# Side-chain replacements in an antibody Fv against a DUF1934 protein

The target was a DUF1934 domain-containing protein: MKIKIKSLDNFKQNYEKLFELEKIINLEEKKEYHYKDEYGNCKIIDKIDSIEIYRHGEINSKQIFKNNKNTSFTYITTKFRGKYEIFTKKFEKENGKIVLEYDIIHSNEIINSINLEIQLINI

The starting Fv, with VH and VL each numbered sequentially: VH: QITLKESGPTLVKPTQTLTLTCTFSGFSLNTFNIAASWIRQPPGKALEWLASIGFPDNKNNNPSLKSRLTVTKDTSKNQVVLTMTNMDPVDTATYYCARIKIPFNEIVGMDVWGQGTLVTVSS VL: DIQMTQSPSSLSTSVGDRVTITCRASQGINNYLAWYQQKPGKAPKLLIYAASNLQSGVASRFSGSGSGTDFTFTISSLQPEDVATYFCQQDYSTVDTFGQGTKLEIK

Structure prediction before any mutation:
Amino acid sequence: MKIKIKSLDNFKQNYEKLFELEKIINLEEKKEYHYKDEYGNCKIIDKIDSIEIYRHGEINSKQIFKNNKNTSFTYITTKFRGKYEIFTKKFEKENGKIVLEYDIIHSNEIINSINLEIQLINI
Amino acid sequence: QITLKESGPTLVKPTQTLTLTCTFSGFSLNTFNIAASWIRQPPGKALEWLASIGFPDNKNNNPSLKSRLTVTKDTSKNQVVLTMTNMDPVDTATYYCARIKIPFNEIVGMDVWGQGTLVTVSS
Amino acid sequence: DIQMTQSPSSLSTSVGDRVTITCRASQGINNYLAWYQQKPGKAPKLLIYAASNLQSGVASRFSGSGSGTDFTFTISSLQPEDVATYFCQQDYSTVDTFGQGTKLEIK
């Protein structure tokens, strides 16, 4: 089983990659999807009312998504560190697909807007 | 439209301190996930990275130039300032500022450059 | 510091030819490599980031490949406006380093 991550930001940067899932953890309150990318270990936590995305390695980040709420986003690499807010404008889940539209906010100003799709792929 | 412009003296005597200012137009330094870098290029030679200043105040200097370099940011003026002490004729170069846009999914290079300013160091 | 060794140092070829430029890092840098074009008297322009990703607004004849230590930049069909010096740059460490450049000319 694979996971596809696709995003588009306000600066015309596209990201679309397909990864092998290393494991899936199913709990009563959440599902966890574990995979690796070029920069380290990645974990997506799918909860009833939130999505959390963690990266650990060369990129260290934590992104929290809750519909119509301000949540936290941290991003740390060798050359950069940032602490931001996320405001999720669209939060949809259907049939193994998660769609998030959100703003990244710093100092009460929108610094980027992202359209993110996460899709489970059976092969 | 996003632009960067270097300003400062074009002629400096040996031992003097050079101060260069990079002015950002078309966006705010405080509202984007941005780092700024200073790069120089001696006539007909390779690019040499000097210093970077990122978010919130993450600074990196070229260790070969050590304490000669200071980089600061003035978000109220939308400017980044490079100070370089004890100038020598070998420091004659075109000095550029550049923006590093930090995407949250992958690494991107210096996507916007200033036009550069030639600084000549001679008696 | 991570040294970036670029080859060839200069290249003269014909319009329509395939151009290949290589860049070698002194240690592994994953995909933290960018390619820049610099025309005479102008600032560098970003062409390729993360070793293989085409920057927005850059012509599709430009491409990059590689990871780790060995990287390749390709122009599939050389155009007259591609006369320039090309640089690679690593962004893996806190110290950015550039290759020495490849001067590209038309015969």
């Amino acid at each position: 089983m694979k996971i596809k991550i696709k995003s588009l930001d306000n600066f015309k940067q596209n990201y679309e990659k397909l990864f092998e899932l290393e494991k899936i953890i199913n709990l009563e309150e959440k599902k966890e999807y574990h995979y690796k990318d070029e920069y380290g270990n990645c974990k997506i936590i799918d909860k009833i009312d939130s999505i959390e995305i963690y990266r650990h390695g060369e990129i260290n980040s934590k992104q929290i998504f809750k519909n119509n709420k301000n949540t936290s986003f941290t991003y740390i690499t060798t050359k950069f560190r940032g602490k931001y807010e996320i405001f999720t404008k669209k939060f949809e889940k259907e049939n193994g697909k998660i769609v998030l539209e959100y703003d990244i906010i710093h100092s009460n100003e929108i610094i980027n807007s992202i359209n993110l799709e996460i899709q489970l792929i059976n092969i | 439209q996003i632009t960067l412009k270097e300003s400062g003296p074009t002629l400096v005597k040996p031992t003097q301190t050079l101060t260069l200012t990079c002015t950002f137009s078309g966006f705010s330094l405080n509202t984007f996930n941005i780092a700024a870098s200073w790069i120089r290029q001696p006539p007909g030679k390779a690019l040499e990275w000097l210093a970077s200043i990122g978010f919130p105040d993450n600074k990196n200097n070229n260790p070969s130039l050590k304490s000669r370099l200071t980089v600061t940011k003035d978000t109220s003026k939308n400017q980044v300032v490079l100070t370089m002490t004890n100038m020598d004729p070998v420091d004659t170069a075109t000095y550029y500022c550049a923006r590093i846009k930090i995407p949250f999914n992958e690494i991107v290079g210096m996507d916007v450059w200033g036009q550069g300013t030639l600084v000549t160091v001679s008696s | 510091d991570i040294q970036m060794t670029q080859s060839p140092s200069s290249l003269s070829t014909s319009v329509g030819d395939r151009v290949t430029i290589t860049c070698r890092a002194s240690q592994g840098i994953n995909n933290y490599l960018a390619w820049y074009q610099q025309k005479p008297g102008k600032a560098p322009k970003l062409l390729i980031y993360a070793a293989s990703n085409l920057q927005s607004g850059v012509a599709s004849r430009f491409s990059g490949s590689g990871s780790g230590t060995d990287f390749t930049f390709t122009i599939s069909s050389l155009q007259p406006e591609d006369v320039a010096t090309y640089f690679c740059q690593q962004d893996y460490s806190t110290v950015d380093t550039f290759g020495q450049g490849t001067k590209l000319e038309i015969k």

All structures and binding outcomes here were predicted by computation, and none was measured.

## 1. VH I102Q + P103H

VH I102 lay against target Y75 and F80, while VH P103 only grazed target Q13 and Y75. Computed binding went up, and this candidate became the baseline. Glutamine kept the packing and hydrogen-bonded to target Y84, while histidine settled against target Q13 and Y15. Either could have helped.

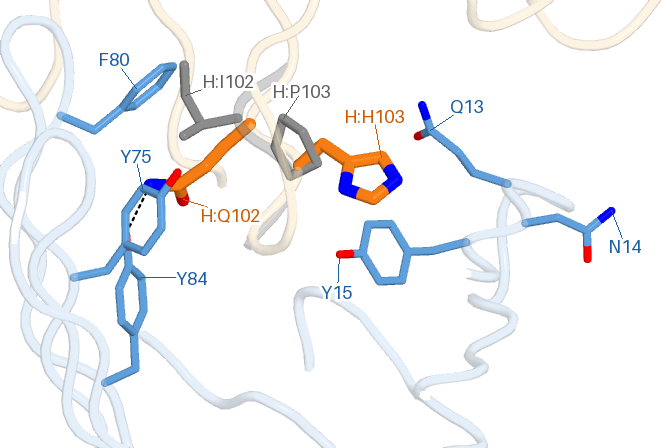
VH I102Q + P103H near target Q13, Y15, Y75, F80 and Y84, with old side chains gray, new ones orange and target residues blue. Only one of the repeated predictions is pictured each time, with dashes for its possible hydrogen bonds; the text counts only contacts that most of the models share.

## 2. VH K101N + VL N30R

VH K101 rested on target F11, and VL N30 hydrogen-bonded to target E58 and the E38 backbone. The calculation strongly disfavored the pair. Arginine formed a salt bridge with E58 but lost the backbone bond, the shorter asparagine left F11, and the pose shifted. The losses apparently outweighed the new charge pair.

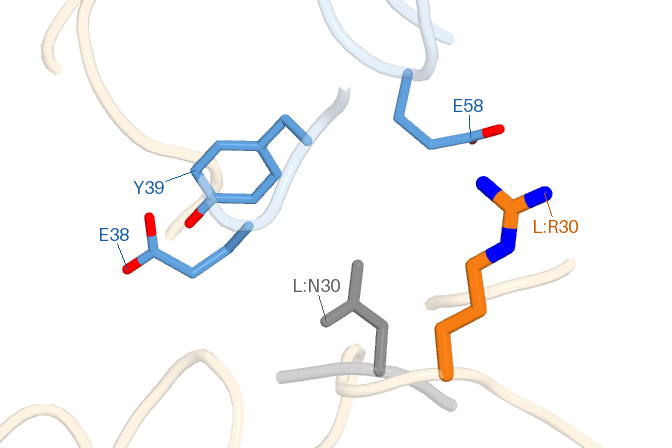
VL N30R beside target E38, Y39 and E58.

## 3. VH N105Y + VL Y92K

VH N105 touched target Y15 and hydrogen-bonded to S7 and R55; VL Y92 brushed target E58. This candidate underperformed in silico. Tyrosine traded the S7 bond for packing, and lysine paired with E58. Hydrogen bonds from VH T31 and N33 disappeared, possibly offsetting those gains.

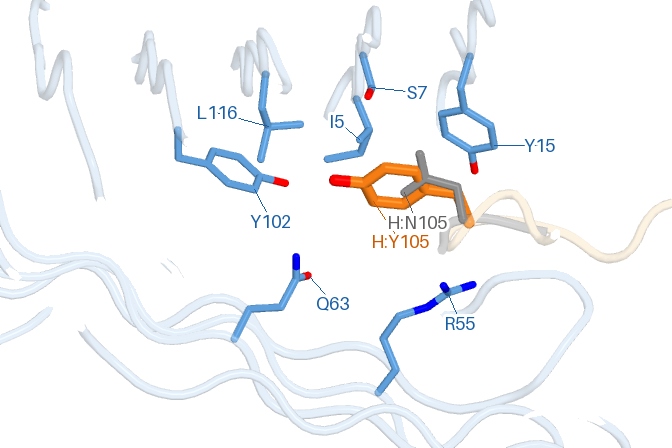
VH N105Y among target S7, Y15 and R55.

## 4. VH E106M + I107G

Both original residues leaned on target Y39, and VH E106 also met target Y15. Computed binding fell sharply. Methionine retained Y15 and glycine kept a backbone bond to Y39, but neither packed against the Y39 ring. That loss, perhaps with glycine's extra flexibility, was a plausible cause.

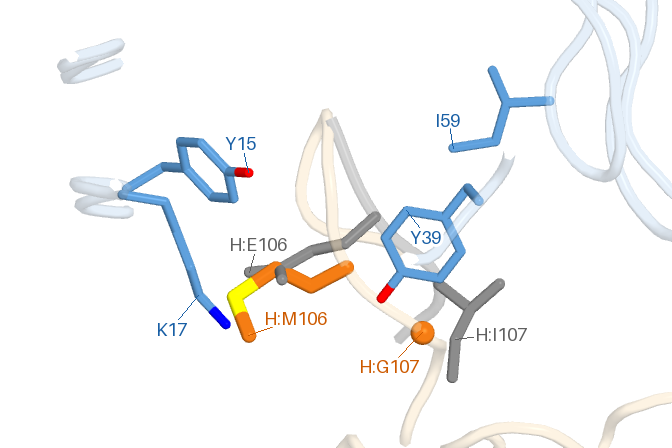
VH E106M + I107G near target Y15 and Y39.

## 5. VH P56Y + VL Y32F + VL N53E

VH P56 contacted target R81, VL Y32 lay against target Y39 and hydrogen-bonded to E58, and VL N53 skimmed target K17. The trio was predicted to weaken binding greatly. No reliable pose emerged, so contacts could not explain why.

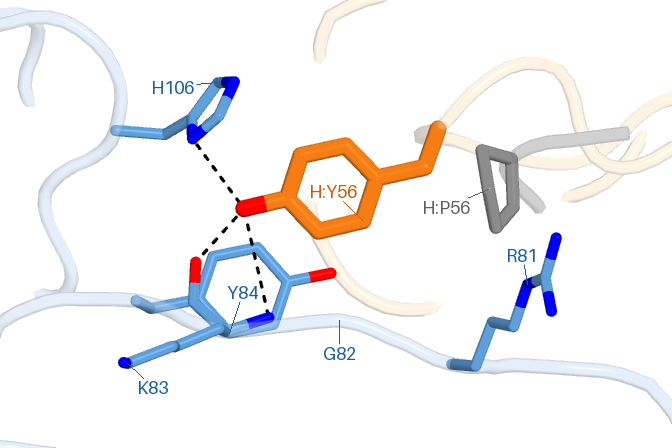
VH P56Y near target R81, Y84 and H106.

## 6. VH F55Y + VH F104Q + VL A50W

VH F55 met target F80, R81 and H106, while VH F104 nestled among target F73, Y75, Y84 and I104. VL A50 hardly reached target Y39. The candidate was expected to be a much weaker binder, and its placement was uncertain. Polar glutamine may have suited the hydrophobic patch poorly, though either enlarged side chain could also have interfered.

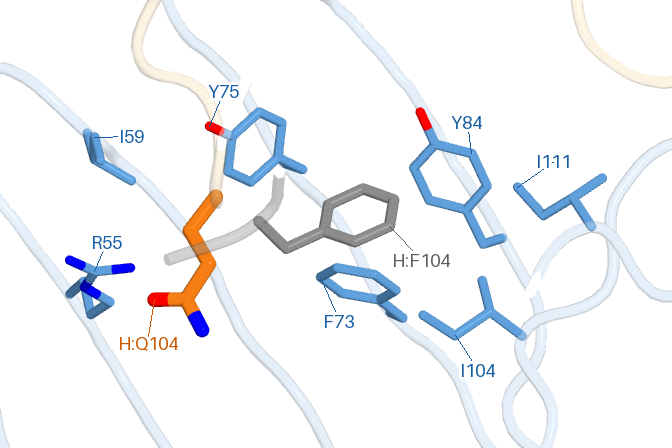
VH F104Q, laid onto the earlier pose, among target F73, Y75, Y84 and I104.

## 7. VH I100F + F104I

VH I100 touched target K79 and F80, and VH F104 occupied the patch around target F73 and Y75. The pair outperformed the baseline in silico and was carried forward. The new phenylalanine kept both neighbors. Isoleucine reached target I114 and added a backbone bond to Y75, while VH F27 and T31 gained contact with target F11. A smaller, still hydrophobic residue at VH 104 may have let the loops reseat, although its effect was not isolated.

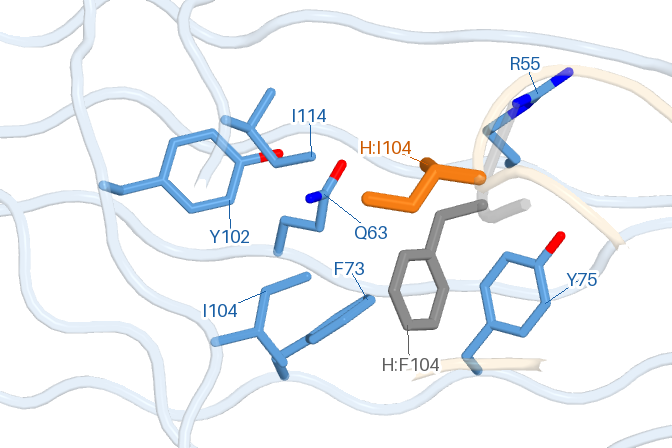
VH F104I among target R55, F73, Y75 and I114.

## 8. VH N105Y + VL N31A

VH N105 rested on target Y15; VL N31 both packed against and hydrogen-bonded to target Y39. Computed binding dropped steeply. Tyrosine spread across target S7, Y15, R55 and L116, but alanine abandoned Y39. Losing that anchor, along with contacts from VH F32 and N33, probably cost more than the ring supplied.

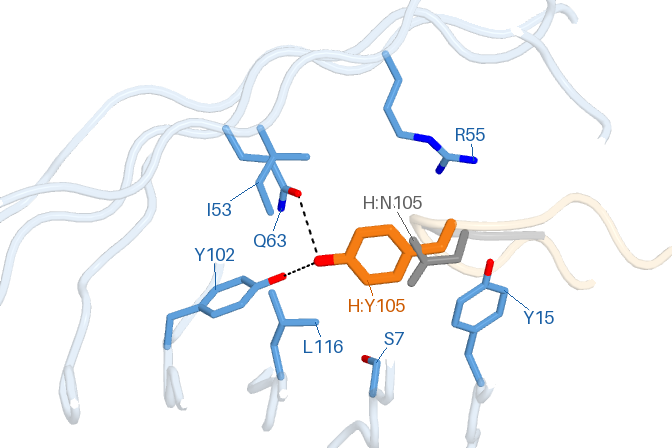
VH N105Y near target S7, Y15, R55 and L116.

## 9. VH N58A + VL A50V

VH N58 hydrogen-bonded to the target K79 backbone, and VL A50 sat at the edge of target Y39. These replacements were heavily disfavored by the calculation. Valine gained packing against Y39, but alanine could not make the K79 bond. That missing link may have mattered, though VH F32 and N33 also lost contacts.

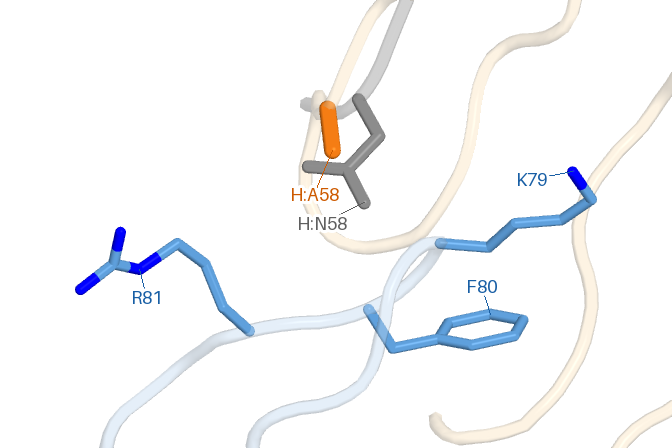
VH N58A beside target K79, F80 and R81.

## 10. VH K101R + VH N105Y + VL D91H

VH K101 hydrogen-bonded to target Q13, VH N105 touched target Y15, and VL D91 grazed target K79. The combination was predicted to strengthen binding and became the baseline.

Arginine formed a salt bridge with target D9 and lay along F11 and Q13. Tyrosine covered target I5, S7, Y15 and L116, while histidine remained peripheral. The VH replacements seemed the likelier contributors, adding charge pairing and buried surface. Since N105Y had also appeared in two unsuccessful candidates, its partners evidently mattered.

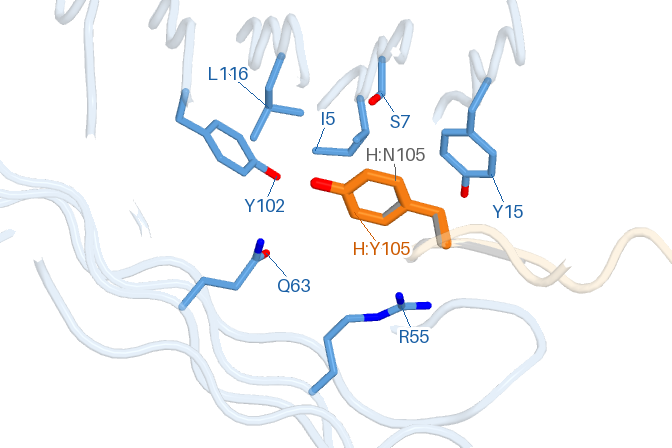
VH N105Y among target I5, S7, Y15 and L116.

## 11. VL N31A + Y32F

VL N31 hydrogen-bonded to target Y39, and VL Y32 to target E58. Computed binding went down. Phenylalanine preserved the ring packing but lacked the hydroxyl for E58, and alanine made no lasting contact. This suggested that packing alone was insufficient here, although VH R101 also lost its salt bridge.

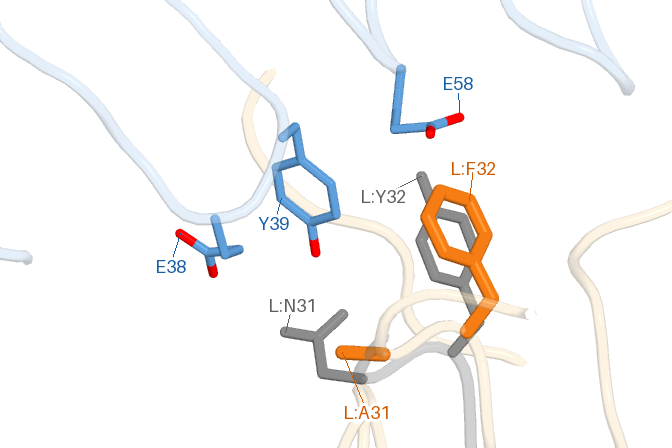
VL N31A + Y32F beside target E38, Y39 and E58.

## 12. VH F55L + VL N31A + VL T94V

VH F55 lay against target H106 and I111, VL N31 held target Y39, and VL T94 brushed target T78 and K79. The calculation disfavored this candidate. Valine engaged T78 and K79 more closely, but leucine lost H106 and alanine lost Y39, probably the larger effects.

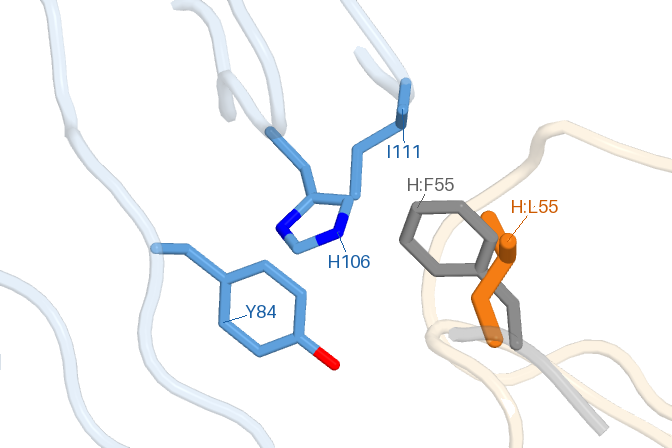
VH F55L near target Y84, H106 and I111.

## 13. VH T31N + VL Y32N

VH T31 touched target F11, while VL Y32 packed against target Y39 and E58 and hydrogen-bonded to the latter. The result was expected to be a weaker binder. The F11 contact and E58 bond survived, but the ring packing vanished and contacts around VH F32 and N33 rearranged. A hydrogen bond alone apparently could not stand in for tyrosine.

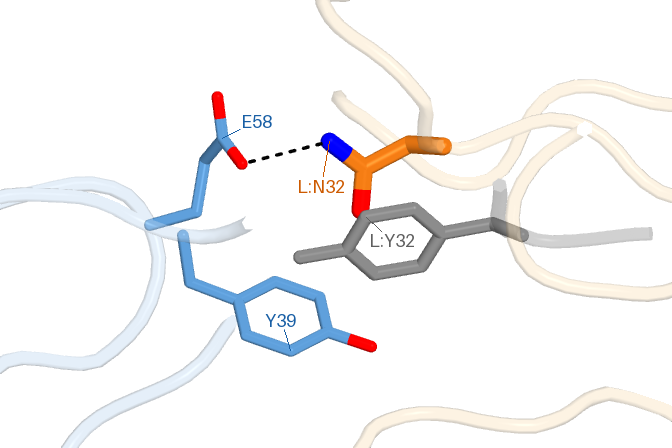
VL Y32N beside target Y39 and E58.

## 14. VH N58D + VL N30S + VL Y32F

VH N58 and VL N30 bonded to the target backbone at K79 and E38, respectively, and VL Y32 bonded to target E58. In silico, the candidate underperformed. All those bonds were lost, although serine kept its own bond to E58. Aspartate lacks asparagine's side-chain donor and serine has less reach, which likely explained the missing backbone bonds.

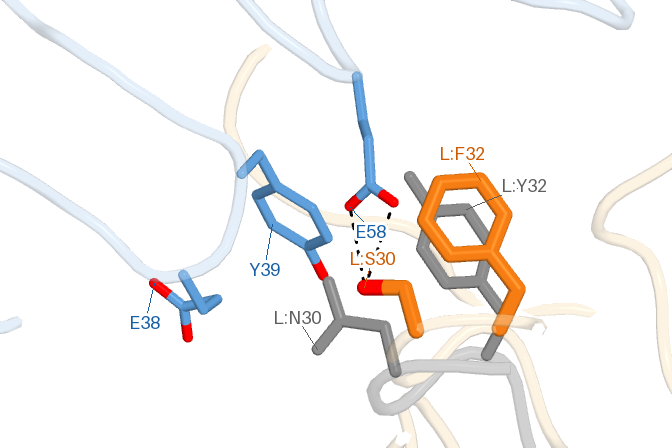
VL N30S + Y32F near target E38, Y39 and E58.

## 15. VH F32Y + F55M + V108K

VH F32 sat among target F73, Y75, Y84, I104 and I111, pairing backbones with I111. VH F55 met target H106 and I111, and VH V108 scarcely reached target Q13. Computed binding went far down. Tyrosine lost F73, Y75 and the backbone pairing, methionine lost both packing partners, and lysine added little. The hydrophobic cluster may have had no room for a hydroxyl, but the replacements could not be judged separately.

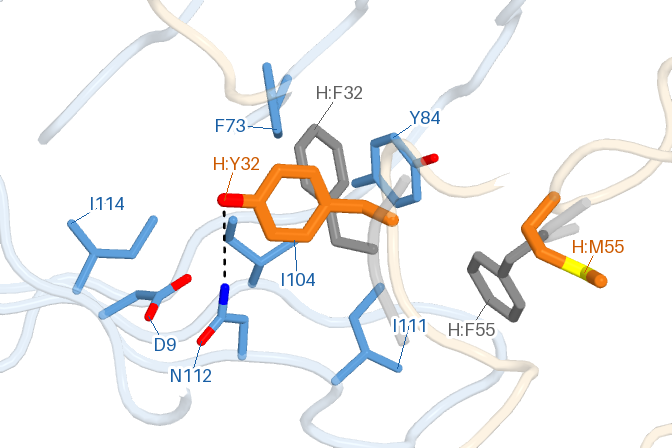
VH F32Y + F55M among target F73, Y84, I104 and I111.

## 16. VH E106M + VL Y92K

VH E106 contacted target Y15 and Y39, while VL Y92 skirted target E58 and T78. Computed binding was essentially unchanged, so the baseline stayed. Methionine lost Y39 and lysine gained a salt bridge to E58, effects that may have cancelled. In hindsight, this cast suspicion on VH I107G in candidate 4, though the backgrounds differed.

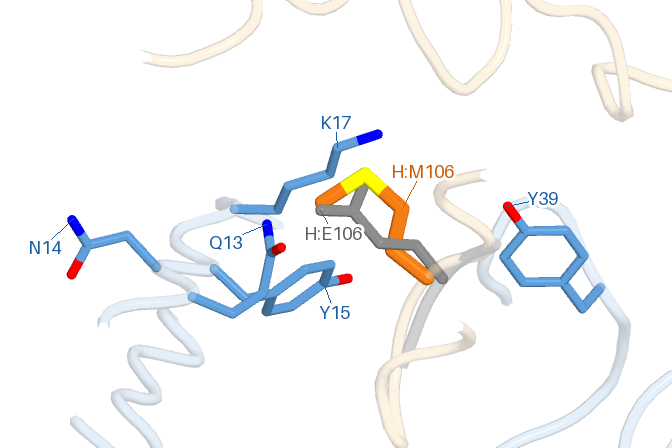
VH E106M near target Y15, K17 and Y39.

## What the predictions favored

Candidate 10 was best overall and was expected to be a far stronger binder than the starting Fv. It carried VH I100F + K101R + I102Q + P103H + F104I + N105Y, along with VL D91H.

Its sequence: VH: QITLKESGPTLVKPTQTLTLTCTFSGFSLNTFNIAASWIRQPPGKALEWLASIGFPDNKNNNPSLKSRLTVTKDTSKNQVVLTMTNMDPVDTATYYCARFRQHIYEIVGMDVWGQGTLVTVSS VL: DIQMTQSPSSLSTSVGDRVTITCRASQGINNYLAWYQQKPGKAPKLLIYAASNLQSGVASRFSGSGSGTDFTFTISSLQPEDVATYFCQQHYSTVDTFGQGTKLEIK

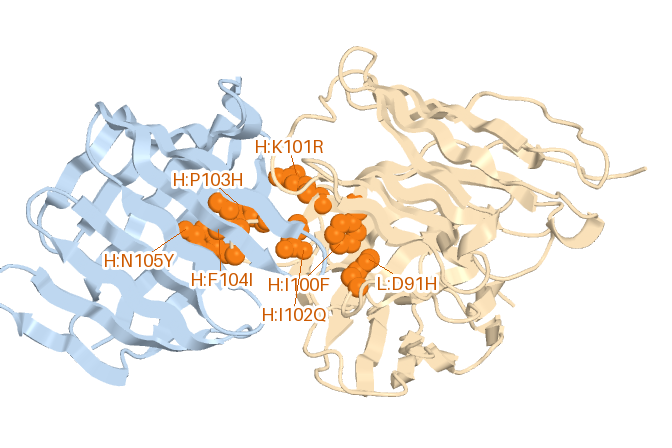
The final complex, with the target pale blue, the binder pale orange and side chains differing from the start as orange spheres.

The predictions favored hydrophobic coverage of the target's strands. VH F32 filled the cluster around target F73 and Y75, VH F55 covered target H106 and I111, and VH F100 met target F80. An aliphatic VH I104 reached target I114, and aromatic VH Y105 spanned target I5, Y15 and L116.

They also favored well-placed polar partners: a long cation at VH 101 for target D9, glutamine at VH 102 for target Y75 and T77, and a donor at VH 58 plus acidic VL D96 for target K79. Around target E38, Y39 and E58, the preferred set was VL N30, N31 and Y32, with both the tyrosine's ring and its hydroxyl.

Because replacements came in groups, these individual preferences remained inferences. The calculation generally disfavored candidates that put polar groups into the hydrophobic cluster, stripped contacts from target Y39 or gave up hydrogen bonds to the target backbone at E38 or K79, even when they gained a salt bridge or packing elsewhere.